A nanobody against a Burkholderia BON domain

The surface this nanobody covers is formed by two helices and the loops that follow them, mixing aliphatic side chains with polar and charged ones. It belongs to a BON domain-containing protein from Burkholderia. No binder here has been made or tested; structures and outcomes alike are computed.

Target: MAGRDATLTAKVKTALTGTAGLSSGDIHVRTRHGNVTLTGSVPDDRQRAIAIDVVKQIDGVRGVHDQLTIASQ

Starting nanobody: QVQLVESGGGLVQAGGSLRLSCAASGITFEDYFMAWYRQDPGKQRALVARILSIDITKYDDSVKGRFTISRDNAKNTVHLQMNSLKPEDTAVYYCNAREPGTGEHYWGQGTQVTVSS

Computed backbone of the complex, before any changes:
């Protein structure tokens, strides 16, 4: 499980970094048993929704726990 | 308005190949998740292949190694290269675009793929 979670974390980070319209530099990713927790911040609610949706589409993700905050500065 | 127009379907013998194409308009294409779905008579549409805004892909197990999804953001197109076709691949194939965040789906009209033995 730990090895699969590490691989999944890397996939998620890659997907977030590569997503047009998403400022991912302050997003932190943790996985546990295929459940992804997103912490840190994004500039607005639109980008928060994009981040959650991107992660949901990744093979191996069982669920997404959104703990992102909005940092409009 | 969002429009997805599929092409490239048709009749092909088992073991053959087809390349489906889908031209998209009315969206900022590079931001959308693109996919191909199939529909068998009497069944719900099922995912065949998906490609995110970047080249992260997912395939149904039945098509892995035979089908390849790709996208060309400069031309606003998504493709499904279908190799080693089997009669079981016979279906209507639909192009799908999904808006990230909202989760809204947009669908093409479908293109028939028929694989004869």
């Amino acid at each position: 499980m730990a090895g699969r979670d590490a691989t999944l974390t890397a996939k998620v980070k890659t997907a977030l970094t590569g997503t047009a319209g998403l400022s991912s530099g302050d997003i932190h990713v943790r996985t546990r048993h295929g459940n992804v927790t997103l912490t840190g911040s994004v500039p607005d609610d639109r980008q928060r929704a994009i981040a959650i949706d991107v992660v949901k589409q990744i093979d191996g993700v069982r669920g997404v726990h959104d703990q992102l905050t909005i940092a409009s500065q | 308005q969002v429009q997805l127009v599929e092409s490239g379907g048709g009749l092909v013998q088992a073991g053959g190949s087809l390349r489906l194409s889908c031209a998209a308009s009315g969206i900022t294409f590079e931001d959308y998740f693109m996919a191909w779905y199939r529909q068998d008579p009497g069944k719900q549409r099922a995912l065949v292949a998906r490609i995110l805004s970047i080249d992260i892909t997912k395939y149904d197990d039945s098509v892995k190694g035979r089908f390849t999804i790709s996208r060309d953001n400069a031309k606003n197109t998504v493709h499904l290269q279908m190799n080693s076709l089997k009669p079981e691949d016979t279906a209507v194939y639909y192009c799908n675009a999904r808006e990230p965040g909202t989760g809204e789906h947009y669908w093409g009209q479908g293109t028939q793929v028929t694989v004869s033995s």

Numbering is sequential along each chain, without an antibody scheme. Every substitution is in the binder, and each candidate is built from and compared with the incumbent, the best design so far.

1. Consider I54→Y in CDR2 with G101→S in CDR3. Do they raise, lower or preserve binding? They are predicted to lower it. Binder I54 grazes target T14, and binder G101 hydrogen-bonds through its backbone to target D53. The candidate has no reliable pose, and either substitution could be responsible.

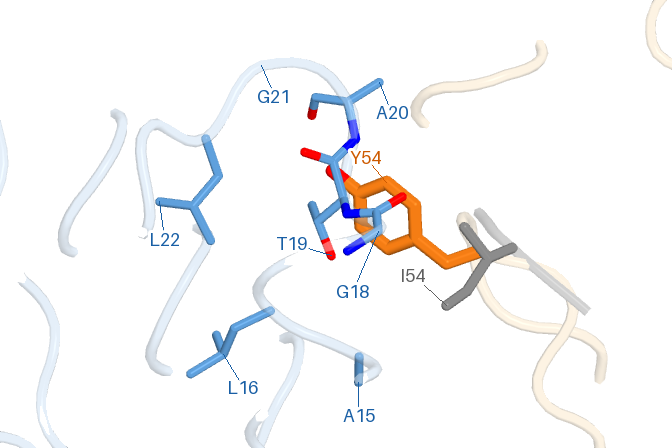
I54→Y overlaid on the incumbent's pose near target A15, T19 and A20, with the old side chain gray, the new orange and target residues blue. The close-ups each come from a single predicted structure, whose polar contacts are dashed; the text counts only contacts that most of the models share.

2. What follows from F33→Y in CDR1 with R50→Q in CDR2? Weaker engagement, by prediction. Binder F33 rests against target V54 and Q57, while binder R50 hydrogen-bonds to that glutamine's backbone. Adding a hydroxyl and shortening the donor together leave no convincing complex.

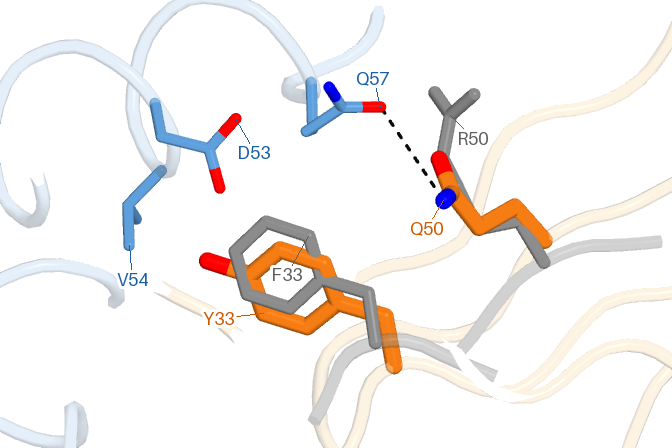
F33→Y and R50→Q beside target D53, V54 and Q57.

3. Does F33→L alone weaken or strengthen the association? It weakens the modelled association, and no dependable pose emerges. Leucine is still hydrophobic, but in this setting it may not replace the ring's coverage of target V54 and Q57.

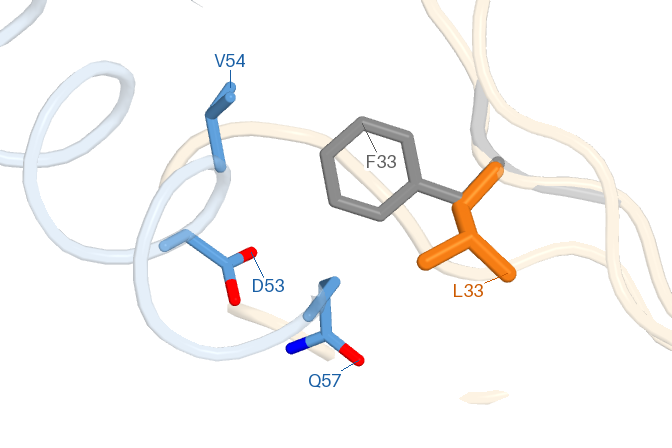
F33→L overlaid on the incumbent's pose beside target D53, V54 and Q57.

4. Should G101→A alone bind worse or better than the incumbent? Worse, the prediction says, with the pose unresolved. Alanine keeps the backbone that bonds to target D53, so its methyl may crowd the helix or disfavor a conformation open to glycine.

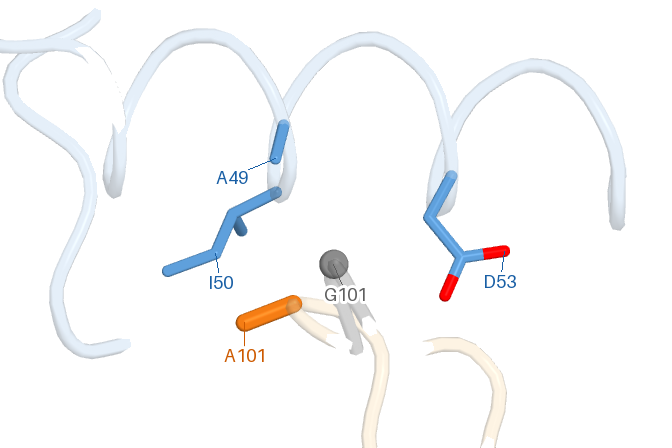
G101→A overlaid on the incumbent's pose near target A49, I50 and D53.

5. Is S53→M in CDR2 a step up or down? Up: computed binding improves. Serine has no lasting contact, whereas methionine reaches target T19, and binder I56 gains packing against target K11. A long, flexible nonpolar chain apparently covers surface that serine cannot reach. This becomes the incumbent.

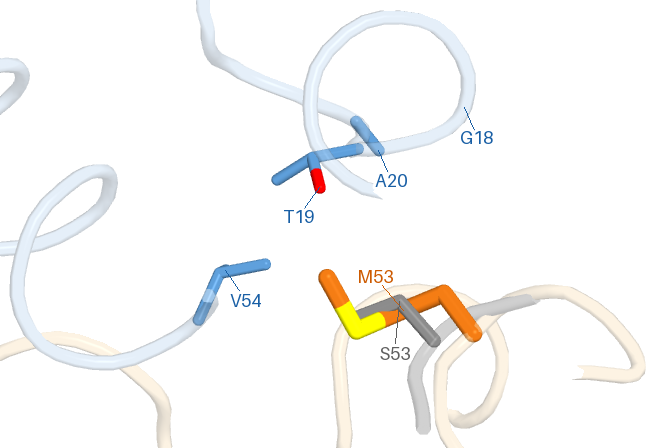
S53→M beside target G18, T19, A20 and V54.

6. Does R50→T bind less or more avidly? More avidly, as modelled, and it is kept. Arginine's hydrogen bond and packing at target Q57 vanish, and threonine supplies no steady replacement. Binder F33 also leaves target D53, and binder K58 stops packing on target D59, which now forms a salt bridge with binder K64. Removing a bulky residue may let the interface resettle, though the contacts do not clearly explain the gain.

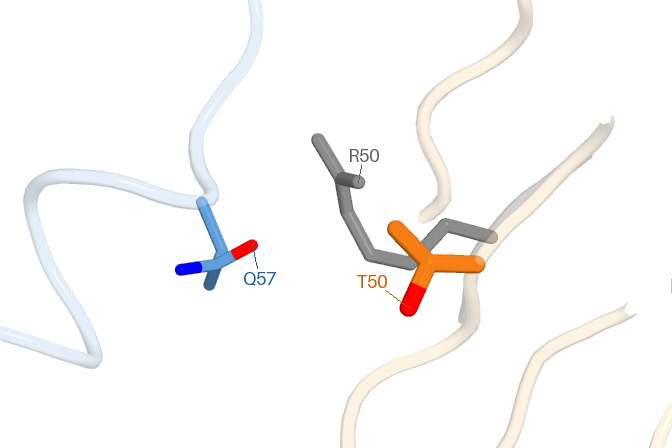
R50→T beside target Q57.

7. Take F33→L with E99→L and P100→I in CDR3. Does binding rise, fall or hold? It is predicted to rise, and all three carry forward. Binder L33 keeps target Q57 but releases V54. Position 100 shifts its packing from target I50 to D53, while position 99 still only brushes that aspartate. Binder L52 gains target V54, binder I56 gains target I58, and binder I54 loses target T14. The nonpolar packing is redistributed, but no single substitution can be credited yet.

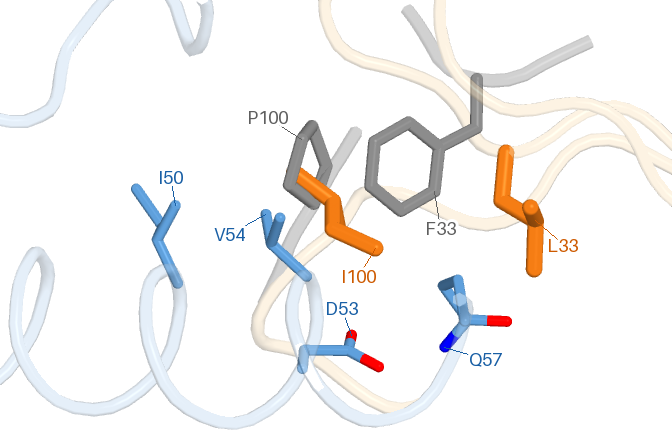
P100→I and F33→L beside target I50, D53, V54 and Q57.

8. What does the reversal L33→F do to engagement? Predicted engagement becomes far weaker. The ring regains target V54, but binder L52 loses it, binder I56 loses target I58, and binder K58 loses its hydrogen bond to the backbone of target K56. Phenylalanine now seems to obstruct CDR2. Set beside candidate 3, this shows that the preferred residue depends on the surrounding substitutions.

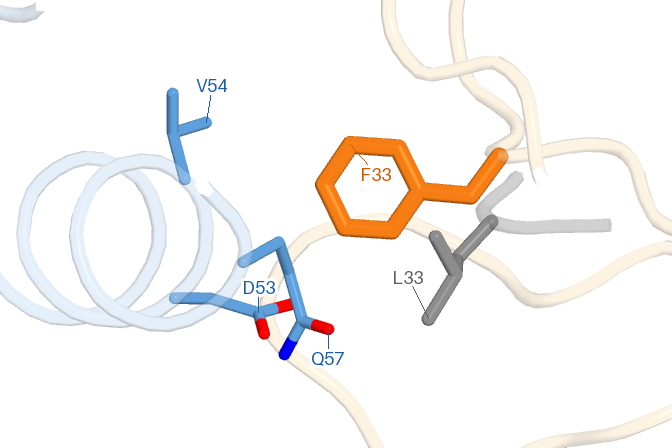
L33→F beside target D53, V54 and Q57.

9. Does K58→P in CDR2 strengthen or weaken the association? It greatly weakens it in the prediction, leaving no credible pose. Lysine bonds to the backbone of target K56 and lies against target Q57. Proline has neither the reach nor a donor, and may also distort the binder's backbone.

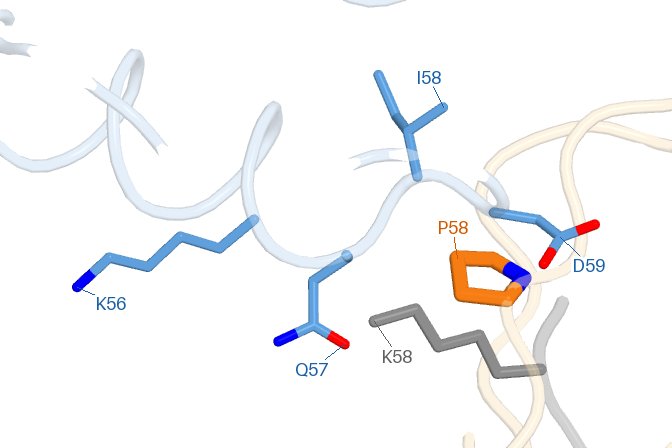
K58→P beside target K56, Q57, I58 and D59.

10. Should L52→H in CDR2 bind better or worse? Far worse is the expectation, with no trustworthy placement on the target. Leucine packs against target V54 and Q57, and a small polar ring is plausibly a poor partner for the valine.

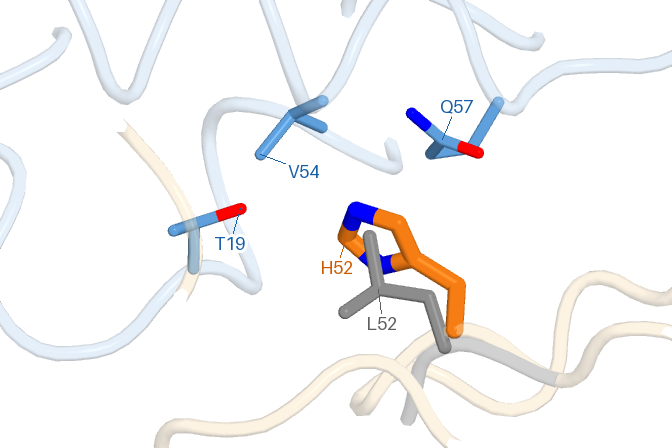
L52→H overlaid on the incumbent's pose near target T19, V54 and Q57.

11. Do L52→Y and H105→E make a better or worse binder? Better, by computation, and both are retained. Tyrosine keeps target V54 while giving up Q57, and binder I100 now reaches the valine too. Its ring may offer nonpolar surface that histidine lacks. Position 105 in CDR3 has no stable contact either way, but its contribution cannot be separated.

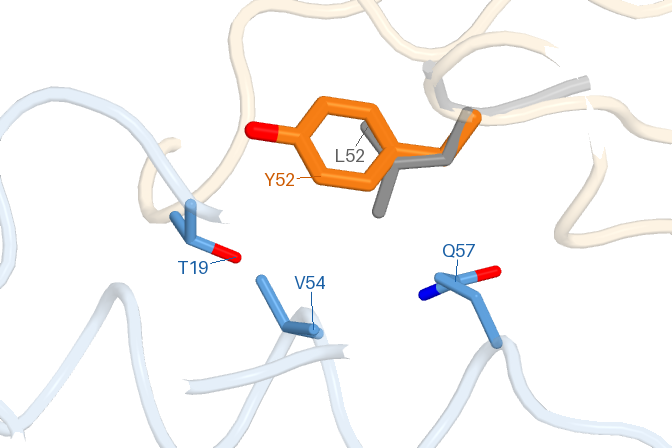
L52→Y beside target T19, V54 and Q57.

12. Is T57→N in CDR2 a more or less avid binder? More avid, in the model, making it the incumbent. Both residues merely skim target Q57 and D59. However, binder K58 gains packing on target D59, and binder I100 on target I50, suggesting an indirect effect through loop positioning.

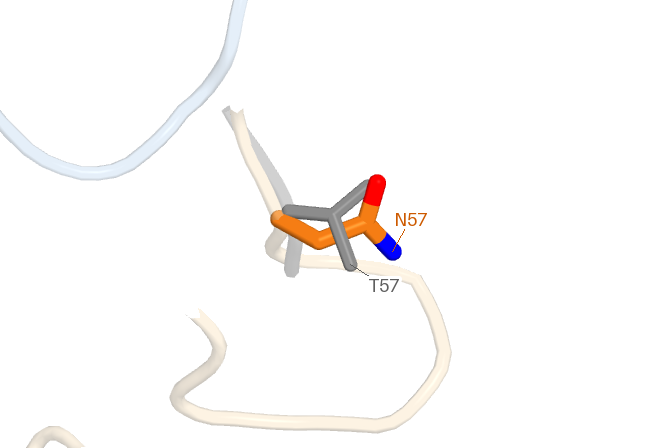
T57→N, with no target residue near enough to draw.

13. Consider I100→L. Does it raise, lower or preserve binding? It lowers predicted binding. Both isomers pack against target I50, D53 and V54, so the contacts do not explain the difference. Isoleucine's branching may simply fit better.

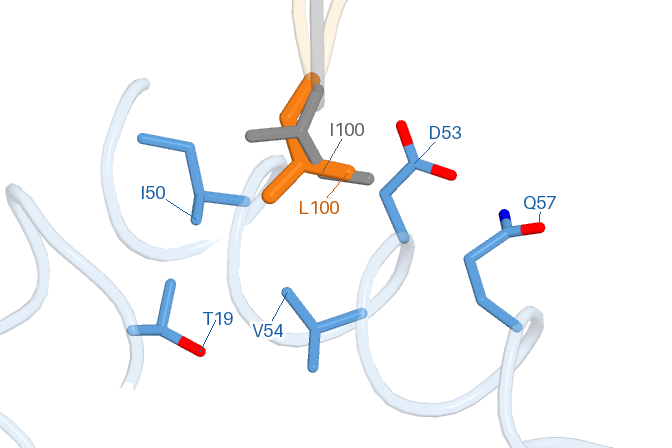
I100→L beside target I50, D53, V54 and Q57.

14. What is the consequence of I100→F? Engagement is expected to weaken. The ring trades target I50 for Q57. Binder Y52 loses packing on target T19 and V54, hydrogen-bonding to the threonine instead, and binder I56 leaves target Q57. Binder K64 gains a salt bridge to target D59, and the backbone of binder G101 bonds to target R46. These polar gains apparently fail to repay the lost packing.

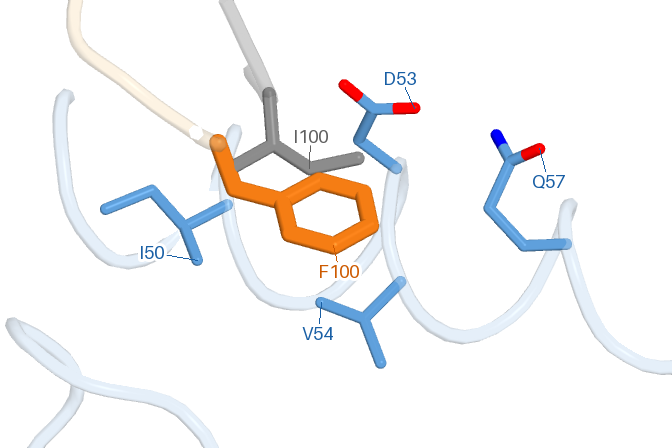
I100→F beside target I50, D53, V54 and Q57.

15. Does G101→A weaken or strengthen the present incumbent's association? It sharply weakens the computed association. As in candidate 4, no reliable pose remains, suggesting that the backbone approach to target D53 still leaves little allowance for a side chain.

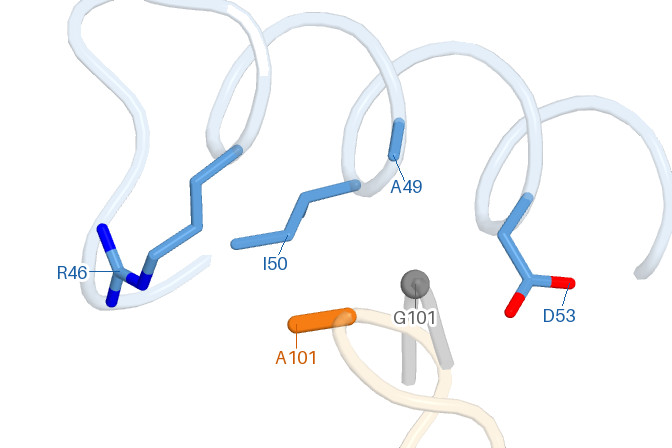
G101→A overlaid on the incumbent's pose near target R46, A49, I50 and D53.

16. Should D55→M in CDR2, with K58→R and I100→V, bind worse or better? Much worse, by prediction. Position 55 loses its backbone hydrogen bond to target K11. Arginine keeps the bond to target K56 and packing on Q57, but loses target I58 and D59. The shorter valine no longer reaches target V54. Any of these losses could matter.

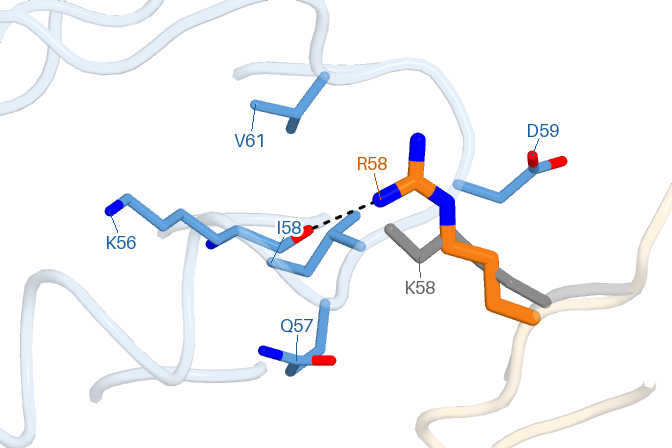
K58→R beside target K56, Q57, I58 and D59.

17. Does T102→S in CDR3 bind better or worse? Neither; predicted binding is about the same, and the incumbent stays. Both residues have only glancing contact with target D53, so threonine's methyl seems to contribute little.

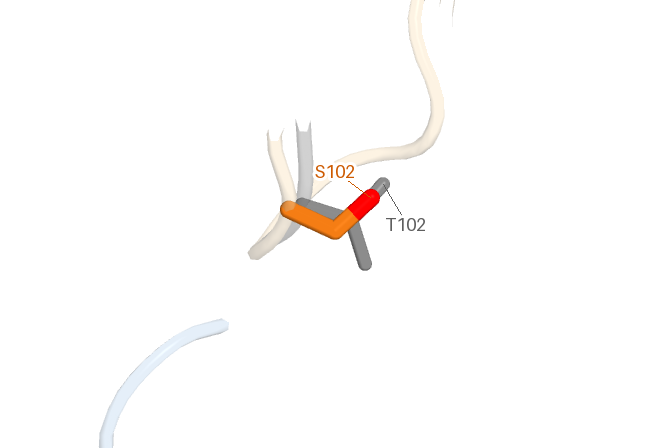
T102→S, with no target residue near enough to draw.

18. Do I56→L in CDR2 and L99→V in CDR3 bind less or more avidly? Far less avidly, as modelled. Binder L56 keeps target A15 and I58 but loses Q57, while position 99 stays marginal to target D53. Binder Y52 also loses target T19, and binder I100 loses target V54. Either change of shape could be unsettling the neighboring packing.

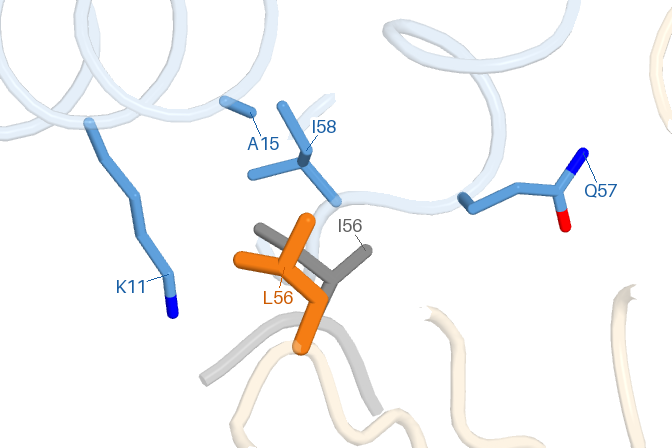
I56→L beside target K11, A15, Q57 and I58.

The best design is candidate 12, carrying F33→L, R50→T, L52→Y, S53→M, T57→N, E99→L, P100→I and H105→E. It is predicted to bind far better than the start, with a confidently modelled interface.

Final nanobody: QVQLVESGGGLVQAGGSLRLSCAASGITFEDYLMAWYRQDPGKQRALVATIYMIDINKYDDSVKGRFTISRDNAKNTVHLQMNSLKPEDTAVYYCNARLIGTGEEYWGQGTQVTVSS

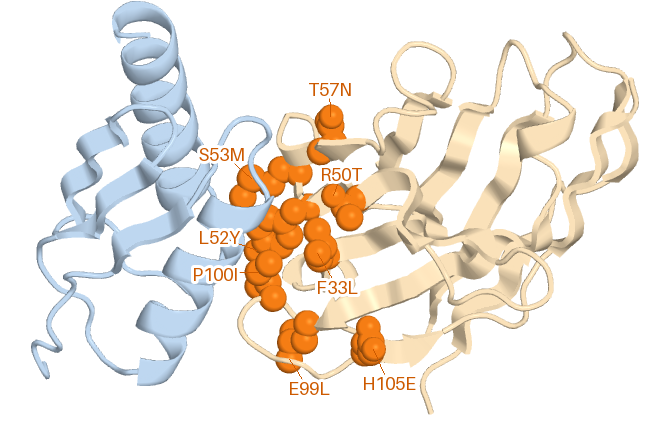
The final complex, with the target pale blue, the binder pale orange and side chains differing from the start as orange spheres.

What does this target want? The predictions favor closely fitted, largely nonpolar packing across its helices. Binder Y52 covers target T19 and V54, binder M53 lies along target A15, G18 and T19, and binder I56 spans target A15, Q57 and I58. Isoleucine suits binder position 100 against target I50, D53 and V54, while leucine suits position 33 against target Q57 once its neighbors have changed.

Polar anchors surround that packing. Target D53 takes a salt bridge from binder R98 and a hydrogen bond from the backbone of binder G101. Binder K58 bonds to the backbone of target K56, and the backbone of binder D55 to target K11.

In the binder, the predictions favor keeping glycine at 101 and threonine over arginine at 50. They argue against histidine at 52, proline at 58, leucine or phenylalanine at 100, and restoring phenylalanine at 33 in the repacked interface.